# Fitting a helical minibinder to a Halobacteria S24-like peptidase

How does a small protein grip a surface that is both oily and charged? This site on the Peptidase S24-like protein from Halobacteria mixes tryptophans and valines with acidic and basic side chains, spread over strands and loops. Covering oily groups is generally favorable, but any polar group that loses its water needs a new partner.

The target sequence, possibly one domain of the protein: MTRPSPAAALNGVQVGNICDKGNHRIRTGDIAVVYATYYDADGWVVRRVMCDCGSRTIGLPTDGADEVIVEAVWWAGRLVGVKTVDRSRP

The starting binder, 78 residues long: SMLRRVLRILGGVSVETIVRIMAEFFGVDPDEVVAQFRRDGSSDRGFRRKIRAVVRYIARSSPRKLRRLYRIARRLAQ

Co-folded model of the target and the binder:
């Protein structure tokens, strides 16, 4: 069973426009930093959306999950140009 | 450089044309992007500065994607 790559799964995903770290409004053209997890039951799921203030590094990995930090451009409510910048290694 | 070529094209067209170029590049509906731009009340200068930053992000991420952006920009700027 092949899980999709984080970049493929997260590209085009609709997200909110409020930074989860600083409560700043995210606008079209802003760089977003996104924390997402993979579980077999759920697939890749966005957990936090942050503006450019977000950490590009996963802290302590969560057991039982594959975790990723991606950079993307927030464009009209969707993540585009998604690039993985950190990943836990289950 | 390819980055300078892209920035030159974008500097020579209207904001609406820039939005359409970026919308095609990202695969999103250009009409929604135009509507959001108008709701935000962004100045043309501020928007253009933001777009230059996005283009530089693309250039750092992938030369292939930057070349694709160039091709779209050249076609839509005609």

Every structure and binding effect described here is computed rather than measured. Each variant is compared with its parent, the best design so far. Residues belong to the binder unless marked as the target's.

1. Problem: Would the binder bind better or worse with arginine in place of Gln36, in helix 3? Solution: Worse, the prediction says. Neither the parent nor the variant settles into a reliable position on the target, so no contacts explain the drop. Gln36 stays.

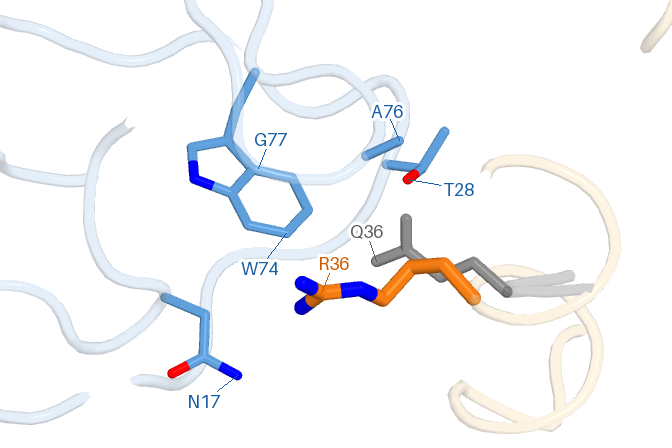
Arginine (orange) in place of Gln36 (gray), with target residues including Thr28, Trp74 and Ala76 in blue. These views use one predicted model apiece and draw its polar contacts as dashes; a bond that most other predictions lack is treated as absent in the text.

2. Problem: Imagine glutamate in place of Phe26, in helix 2, and phenylalanine in place of Val28, in a loop. How would affinity compare? Solution: It is predicted to be lower, and the parent stands. With no trustworthy complex and two simultaneous substitutions, the cause remains open.

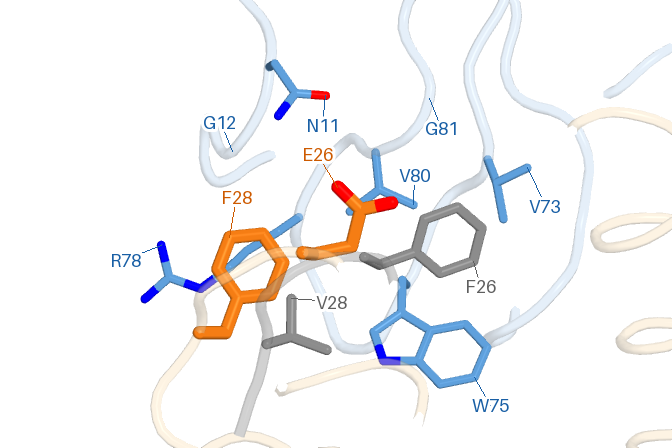
Glutamate in place of Phe26 and phenylalanine in place of Val28, with target Trp75, Arg78 and Val80.

3. Problem: Is valine in place of Tyr57, in helix 4, worth it? Solution: Probably not, as binding is predicted to fall. A large aromatic side chain becomes a short branched one, but both models are too uncertain to show what that costs. Tyr57 stays.

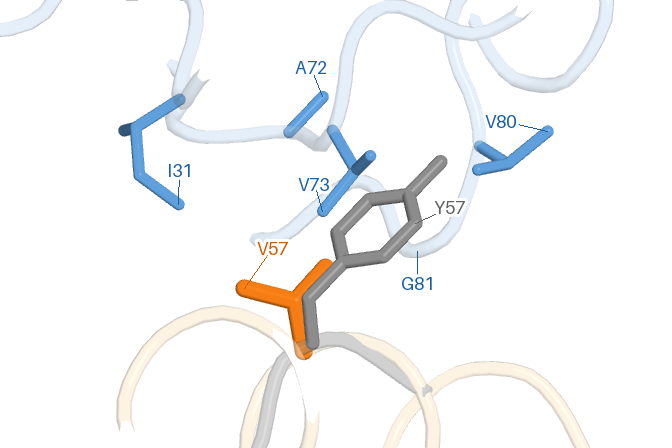
Valine in place of Tyr57, with the parent overlaid on the variant's pose near target Ile31, Val73 and Val80.

4. Problem: Does serine in place of Tyr57 leave binding intact? Solution: No, it impairs predicted binding, so the parent remains. Again there are no dependable contacts to read. Serine is polar and valine oily, which suggests that their shared shortness may be the trouble.

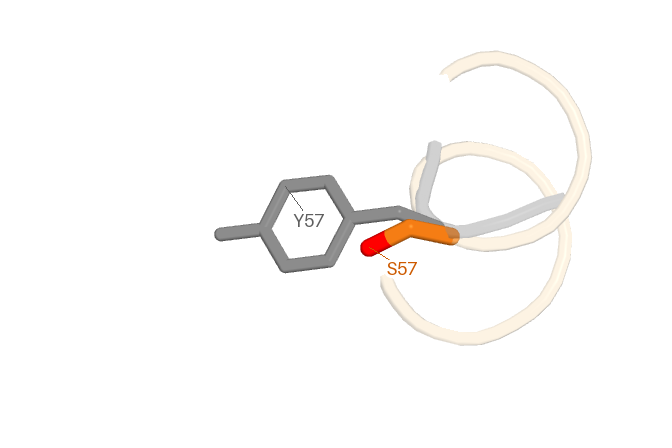
Serine in place of Tyr57, with the parent overlaid on the variant's pose.

5. Problem: With threonine in place of Ser42, in a loop, and arginine in place of Tyr57, is binding tighter, looser or the same? Solution: Tighter, by prediction, and this variant becomes the parent. The binder now has a well-defined place on the target. Arg57 forms a salt bridge with target Glu71 and hydrogen bonds to the backbone of target Glu71 and Gly81, while Thr42 only grazes target Arg27. Arginine's long reach and charged tip seem well matched to these strands, although the paired change cannot assign the credit.

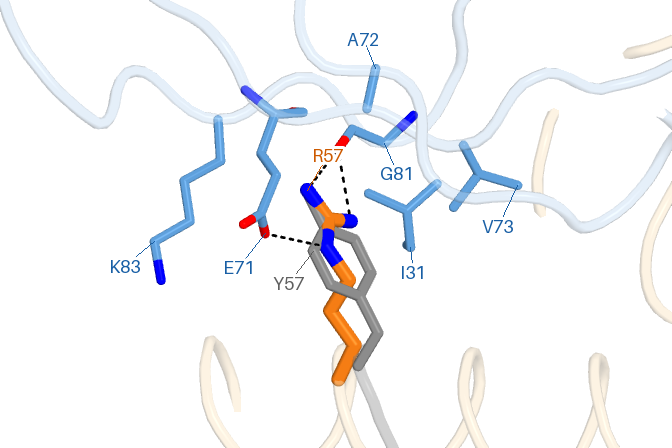
Arginine in place of Tyr57, with target Glu71, Val73, Gly81 and Lys83.

6. Problem: If the parent acquires methionine in place of Gln36, which way does binding move? Solution: Downward, in the prediction. Gln36 rests against target Trp74 and Ala76, whereas the variant cannot be placed with confidence. Methionine has similar length but no amide, so glutamine's polar end may matter. Gln36 stays.

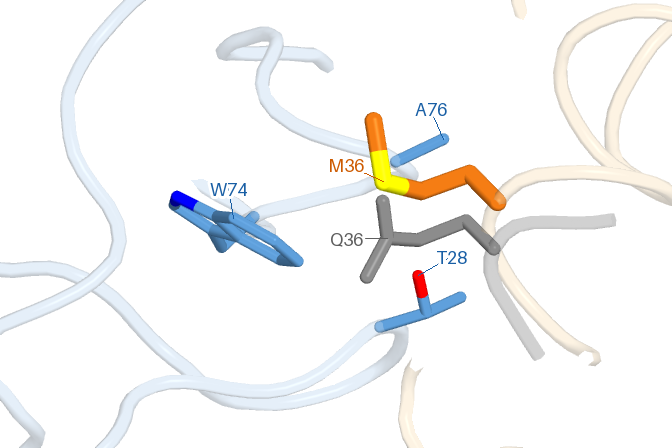
Methionine in place of Gln36, with target Thr28, Trp74 and Ala76.

7. Problem: Would binding be better or worse with isoleucine in place of Arg39, in helix 3? Solution: Worse, as modelled, so Arg39 stays. Its backbone hydrogen bonds to target Arg25 in the parent, and the variant has no clear bound arrangement. Isoleucine offers the same backbone groups, so that contact does not explain the loss. Its branching close to the backbone might disturb the helix.

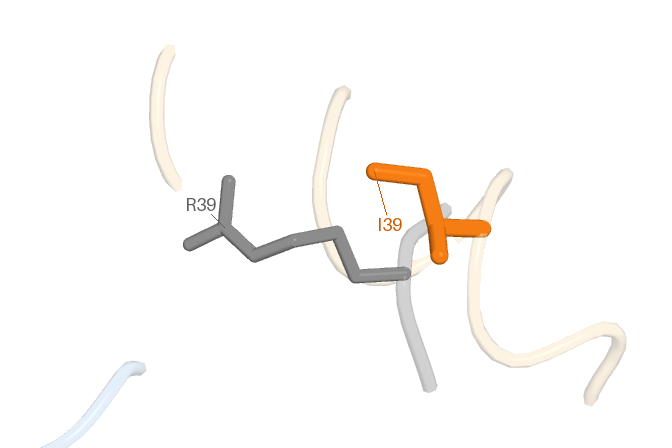
Isoleucine in place of Arg39, with no target residue near enough to show.

8. Problem: Suppose the only change is leucine in place of Phe26. How does affinity compare? Solution: Predicted affinity is far lower, and Phe26 is kept. Its ring lies against target Trp75 and Val80, and with leucine the binder's position becomes uncertain. Both residues are hydrophobic, so this patch appears to need the breadth of an aromatic ring as well.

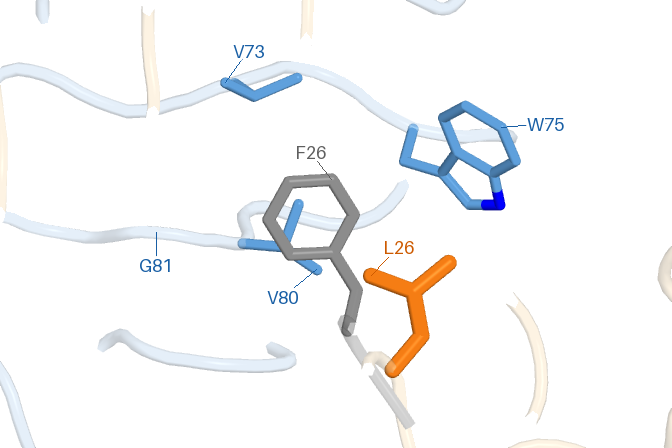
Leucine in place of Phe26, with target Val73, Trp75 and Val80.

9. Problem: Is threonine in place of Arg57 worth making? Solution: Probably not, since weaker binding is expected. The complex is no longer well defined, and threonine is uncharged and presumably too short to reproduce the bonds to target Glu71 and Gly81. With Thr42 unchanged, this variant shows that Arg57 matters in itself, and it stays.

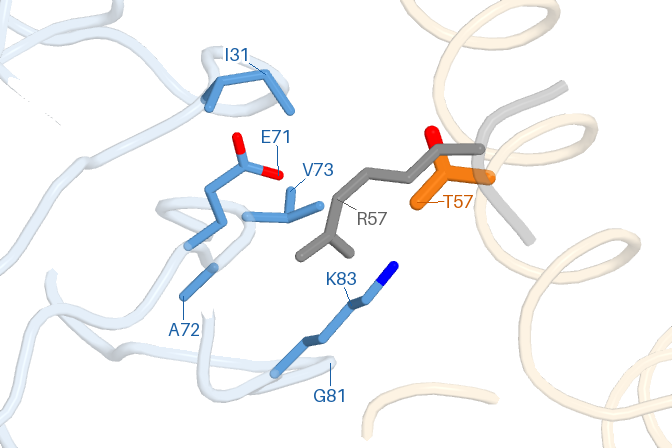
Threonine in place of Arg57, with target Glu71, Val73 and Gly81.

10. Problem: Does binding stay intact with asparagine in place of Asp40, in helix 3? Solution: No, computed binding suffers, and Asp40 is retained. It leans on target Arg27, hydrogen bonds to it through its own backbone, and bonds to both the backbone and side chain of target Thr28. The variant has no reliable placement. Asparagine keeps the shape but loses the charge and trades an acceptor for a donor, which plausibly upsets this network.

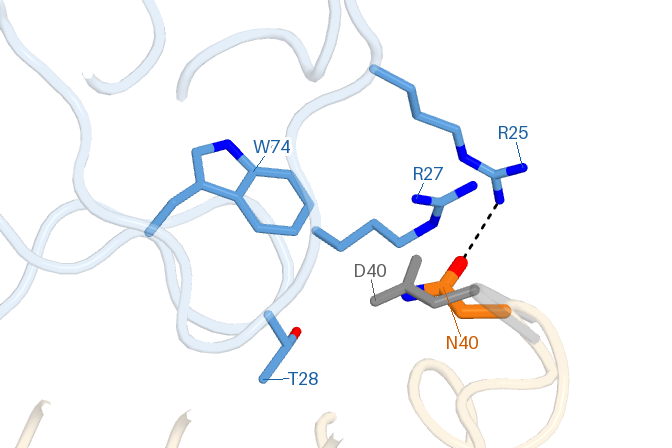
Asparagine in place of Asp40, with target Arg25, Arg27 and Thr28.

11. Problem: What is the verdict on phenylalanine in place of Val33, in helix 3: tighter, looser or the same? Solution: Looser, by prediction, so the parent stands. Val33 sits against target Trp75 and Ala76, and the variant yields no convincing complex. The ring may be too big for the space.

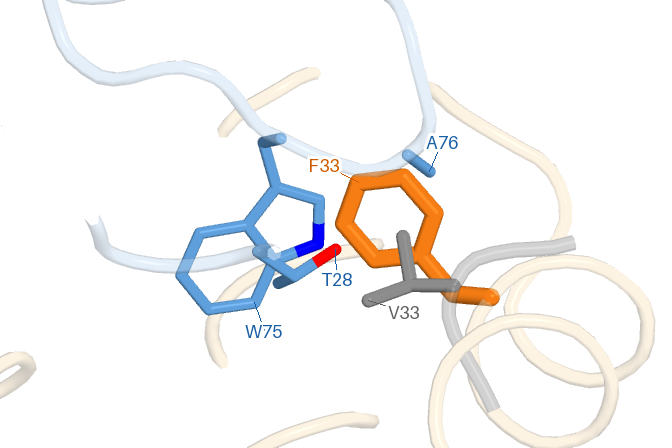
Phenylalanine in place of Val33, with target Thr28, Trp75 and Ala76.

12. Problem: Given aspartate in place of Gln36 and glutamine in place of Lys50, in helix 4, where does binding go? Solution: Down, the model suggests, and neither is kept. In the parent, Gln36 meets target Trp74 and Ala76, while Lys50 touches target Gly29 and forms a salt bridge with target Asp30. The variant's position is unresolved. Losing the charge pair could hurt, but so could the shorter, acidic residue at 36.

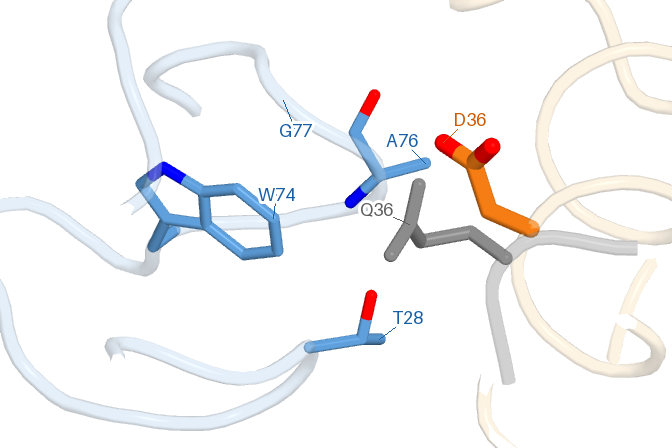
Aspartate in place of Gln36, with target Thr28, Trp74 and Ala76.

13. Problem: Would the binder do better or worse with serine in place of Ala23, in helix 2? Solution: Far better, in predicted binding, and this is the new parent. Alanine only brushes target Trp75, whereas serine hydrogen bonds to it. Elsewhere, Val28 gains contact with target Arg78, Lys50 bonds to the backbone of target Thr28, and Gln36 leaves target Trp74. Tryptophan's mostly oily ring carries a polar NH, and giving that group a partner is a likely source of the gain.

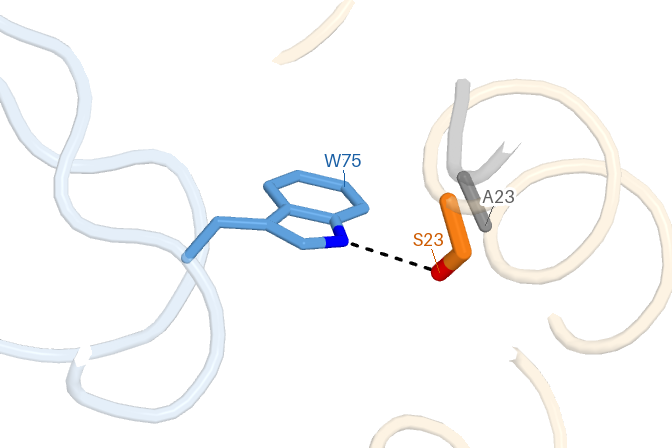
Serine in place of Ala23, with target Trp75.

14. Problem: Picture the parent with alanine in place of Val33. How would affinity compare? Solution: It is predicted to be higher, and Ala33 is carried forward. Valine presses on target Trp75 and Ala76, which alanine hardly reaches. However, Gln36 regains target Trp74 and Arg57 settles against target Val73, while the recently gained contacts of Val28 and Lys50 disappear. Less bulk may let the binder seat itself better, which also fits the loss with phenylalanine here.

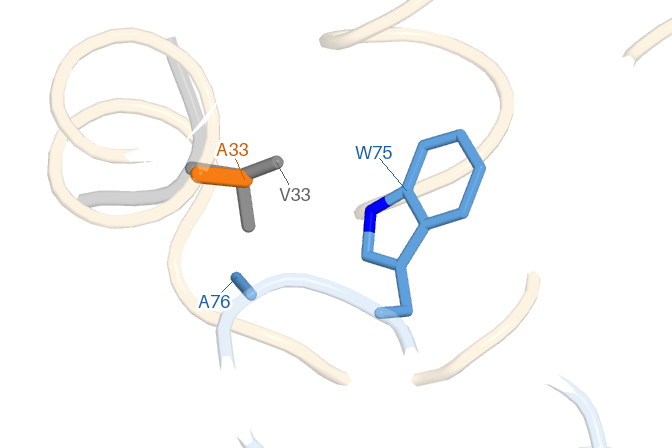
Alanine in place of Val33, with target Trp75 and Ala76.

15. Problem: Is leucine in place of Phe37, in helix 3, worthwhile? Solution: Not for binding, where little change is expected. Phe37 only skims target Thr28, and leucine makes no lasting contact with the target, so there seems to be little to lose. The parent stands.

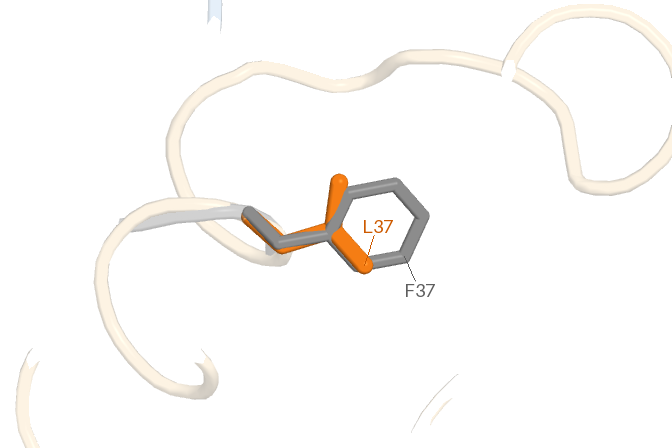
Leucine in place of Phe37, with no target residue near enough to show.

16. Problem: Do serine in place of Thr42 and arginine in place of Phe47, in helix 4, leave binding intact? Solution: No, predicted binding weakens, and neither is adopted. Either residue at 42 just grazes target Arg27. Phe47 nestles against target Thr28 and Trp75, but arginine finds no steady partner on the target, and Asp40 loses its hydrogen bonds to target Thr28. Removing the ring is the likelier cause, though this pair does not isolate it.

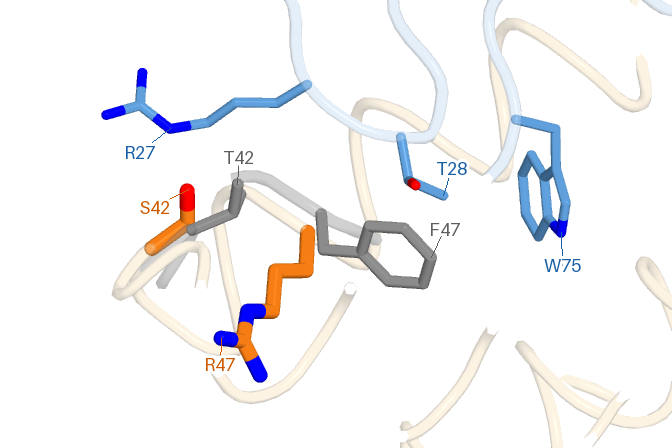
Serine in place of Thr42 and arginine in place of Phe47, with target Arg27, Thr28 and Trp75.

17. Problem: Does tryptophan in place of Val19, in helix 2, make binding tighter, looser or the same? Solution: Much looser, as computed, so Val19 stays. Valine lightly touches target Trp75, while the new tryptophan lies against target Thr28. Phe47 loses its own contact with that threonine, and Glu32 gains a salt bridge to target Arg78. The bulky ring seems to displace a better arrangement, despite the new contacts.

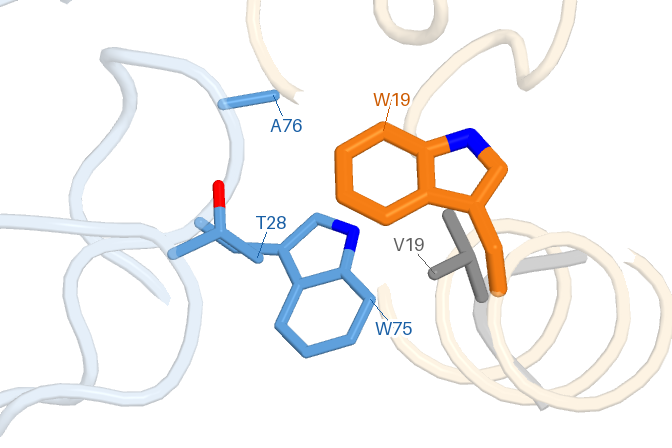
Tryptophan in place of Val19, with target Thr28, Trp75 and Ala76.

18. Problem: If the parent takes phenylalanine in place of Ser23 and valine in place of Gln36, which way does binding move? Solution: Sharply downward, in the prediction, and the parent remains. Phe23 touches target Trp75 but cannot make serine's hydrogen bond, and Val36 keeps target Ala76 but misses target Trp74. Phe47 also parts from target Thr28 and Arg57 from target Val73, although Lys50 bonds to the backbone of target Thr28. Crowding and a lost bond at 23 are plausible causes, but either substitution could contribute.

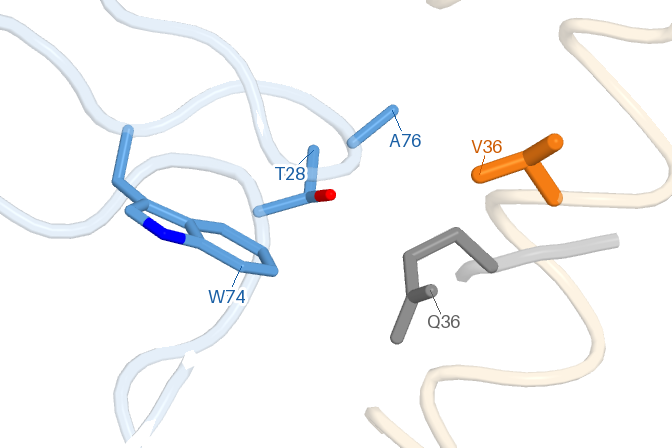
Valine in place of Gln36, with target Thr28, Trp74 and Ala76.

19. Problem: Is glutamine in place of Arg39 worth it? Solution: Not for binding, which is predicted to stay about level, so Arg39 remains. In this parent it makes only glancing contact with target Arg25, and glutamine has no persistent target contact. The charge appears dispensable, so the earlier loss with isoleucine may reflect that residue's shape or oiliness, or the different parent.

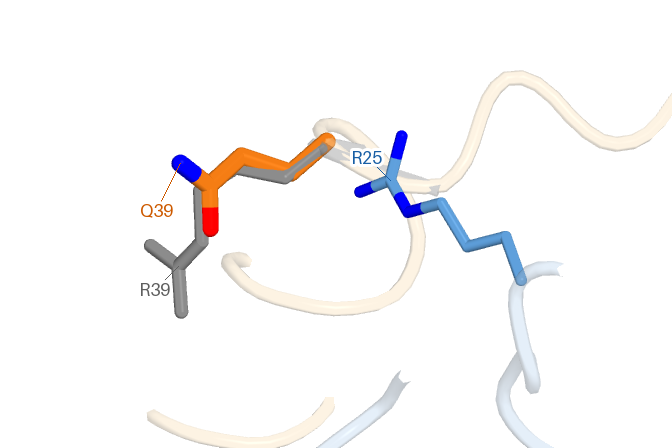
Glutamine in place of Arg39, with target Arg25.

The best design overall is variant 14, which carries Ser23, Ala33, Thr42 and Arg57. It has a confidently modelled interface and is predicted to bind far better than the start.

Its sequence: SMLRRVLRILGGVSVETIVRIMSEFFGVDPDEAVAQFRRDGTSDRGFRRKIRAVVRRIARSSPRKLRRLYRIARRLAQ

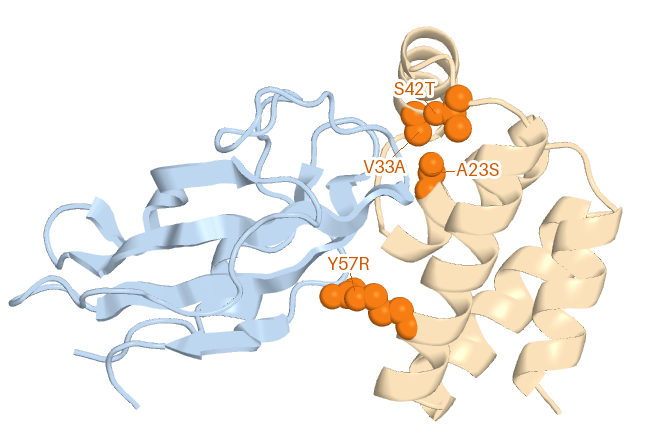
The final complex, with the target pale blue, the binder pale orange and the side chains that differ from the start as orange spheres.

What does this target want from a binder? The predictions favor a close-fitting, mostly oily enclosure for target Trp75, built from Met22, Phe26, Val28, Phe47 and Ile51, with the small Ser23 supplying a hydrogen bond. They prefer an aromatic ring at 26, and probably at 47. Val54 extends the oily contact to target Val73, and glutamine at 36 suits target Trp74 and Ala76.

Around that center, the predictions favor charged anchors. Asp40 holds the loop at target Arg27 and Thr28, and Arg57 reaches target Glu71 and Gly81 despite the nearby positive charge of target Lys83. Lys50 pairs with target Asp30, though its contribution is never tested alone. Positions 37 and 39 tolerate leucine and glutamine, respectively.

The changes to avoid, by the same predictions, are bulk at 19 or 33 and possibly 23, a short side chain at 57, isoleucine at 39, and seemingly mild swaps such as leucine at 26, methionine at 36 and asparagine at 40.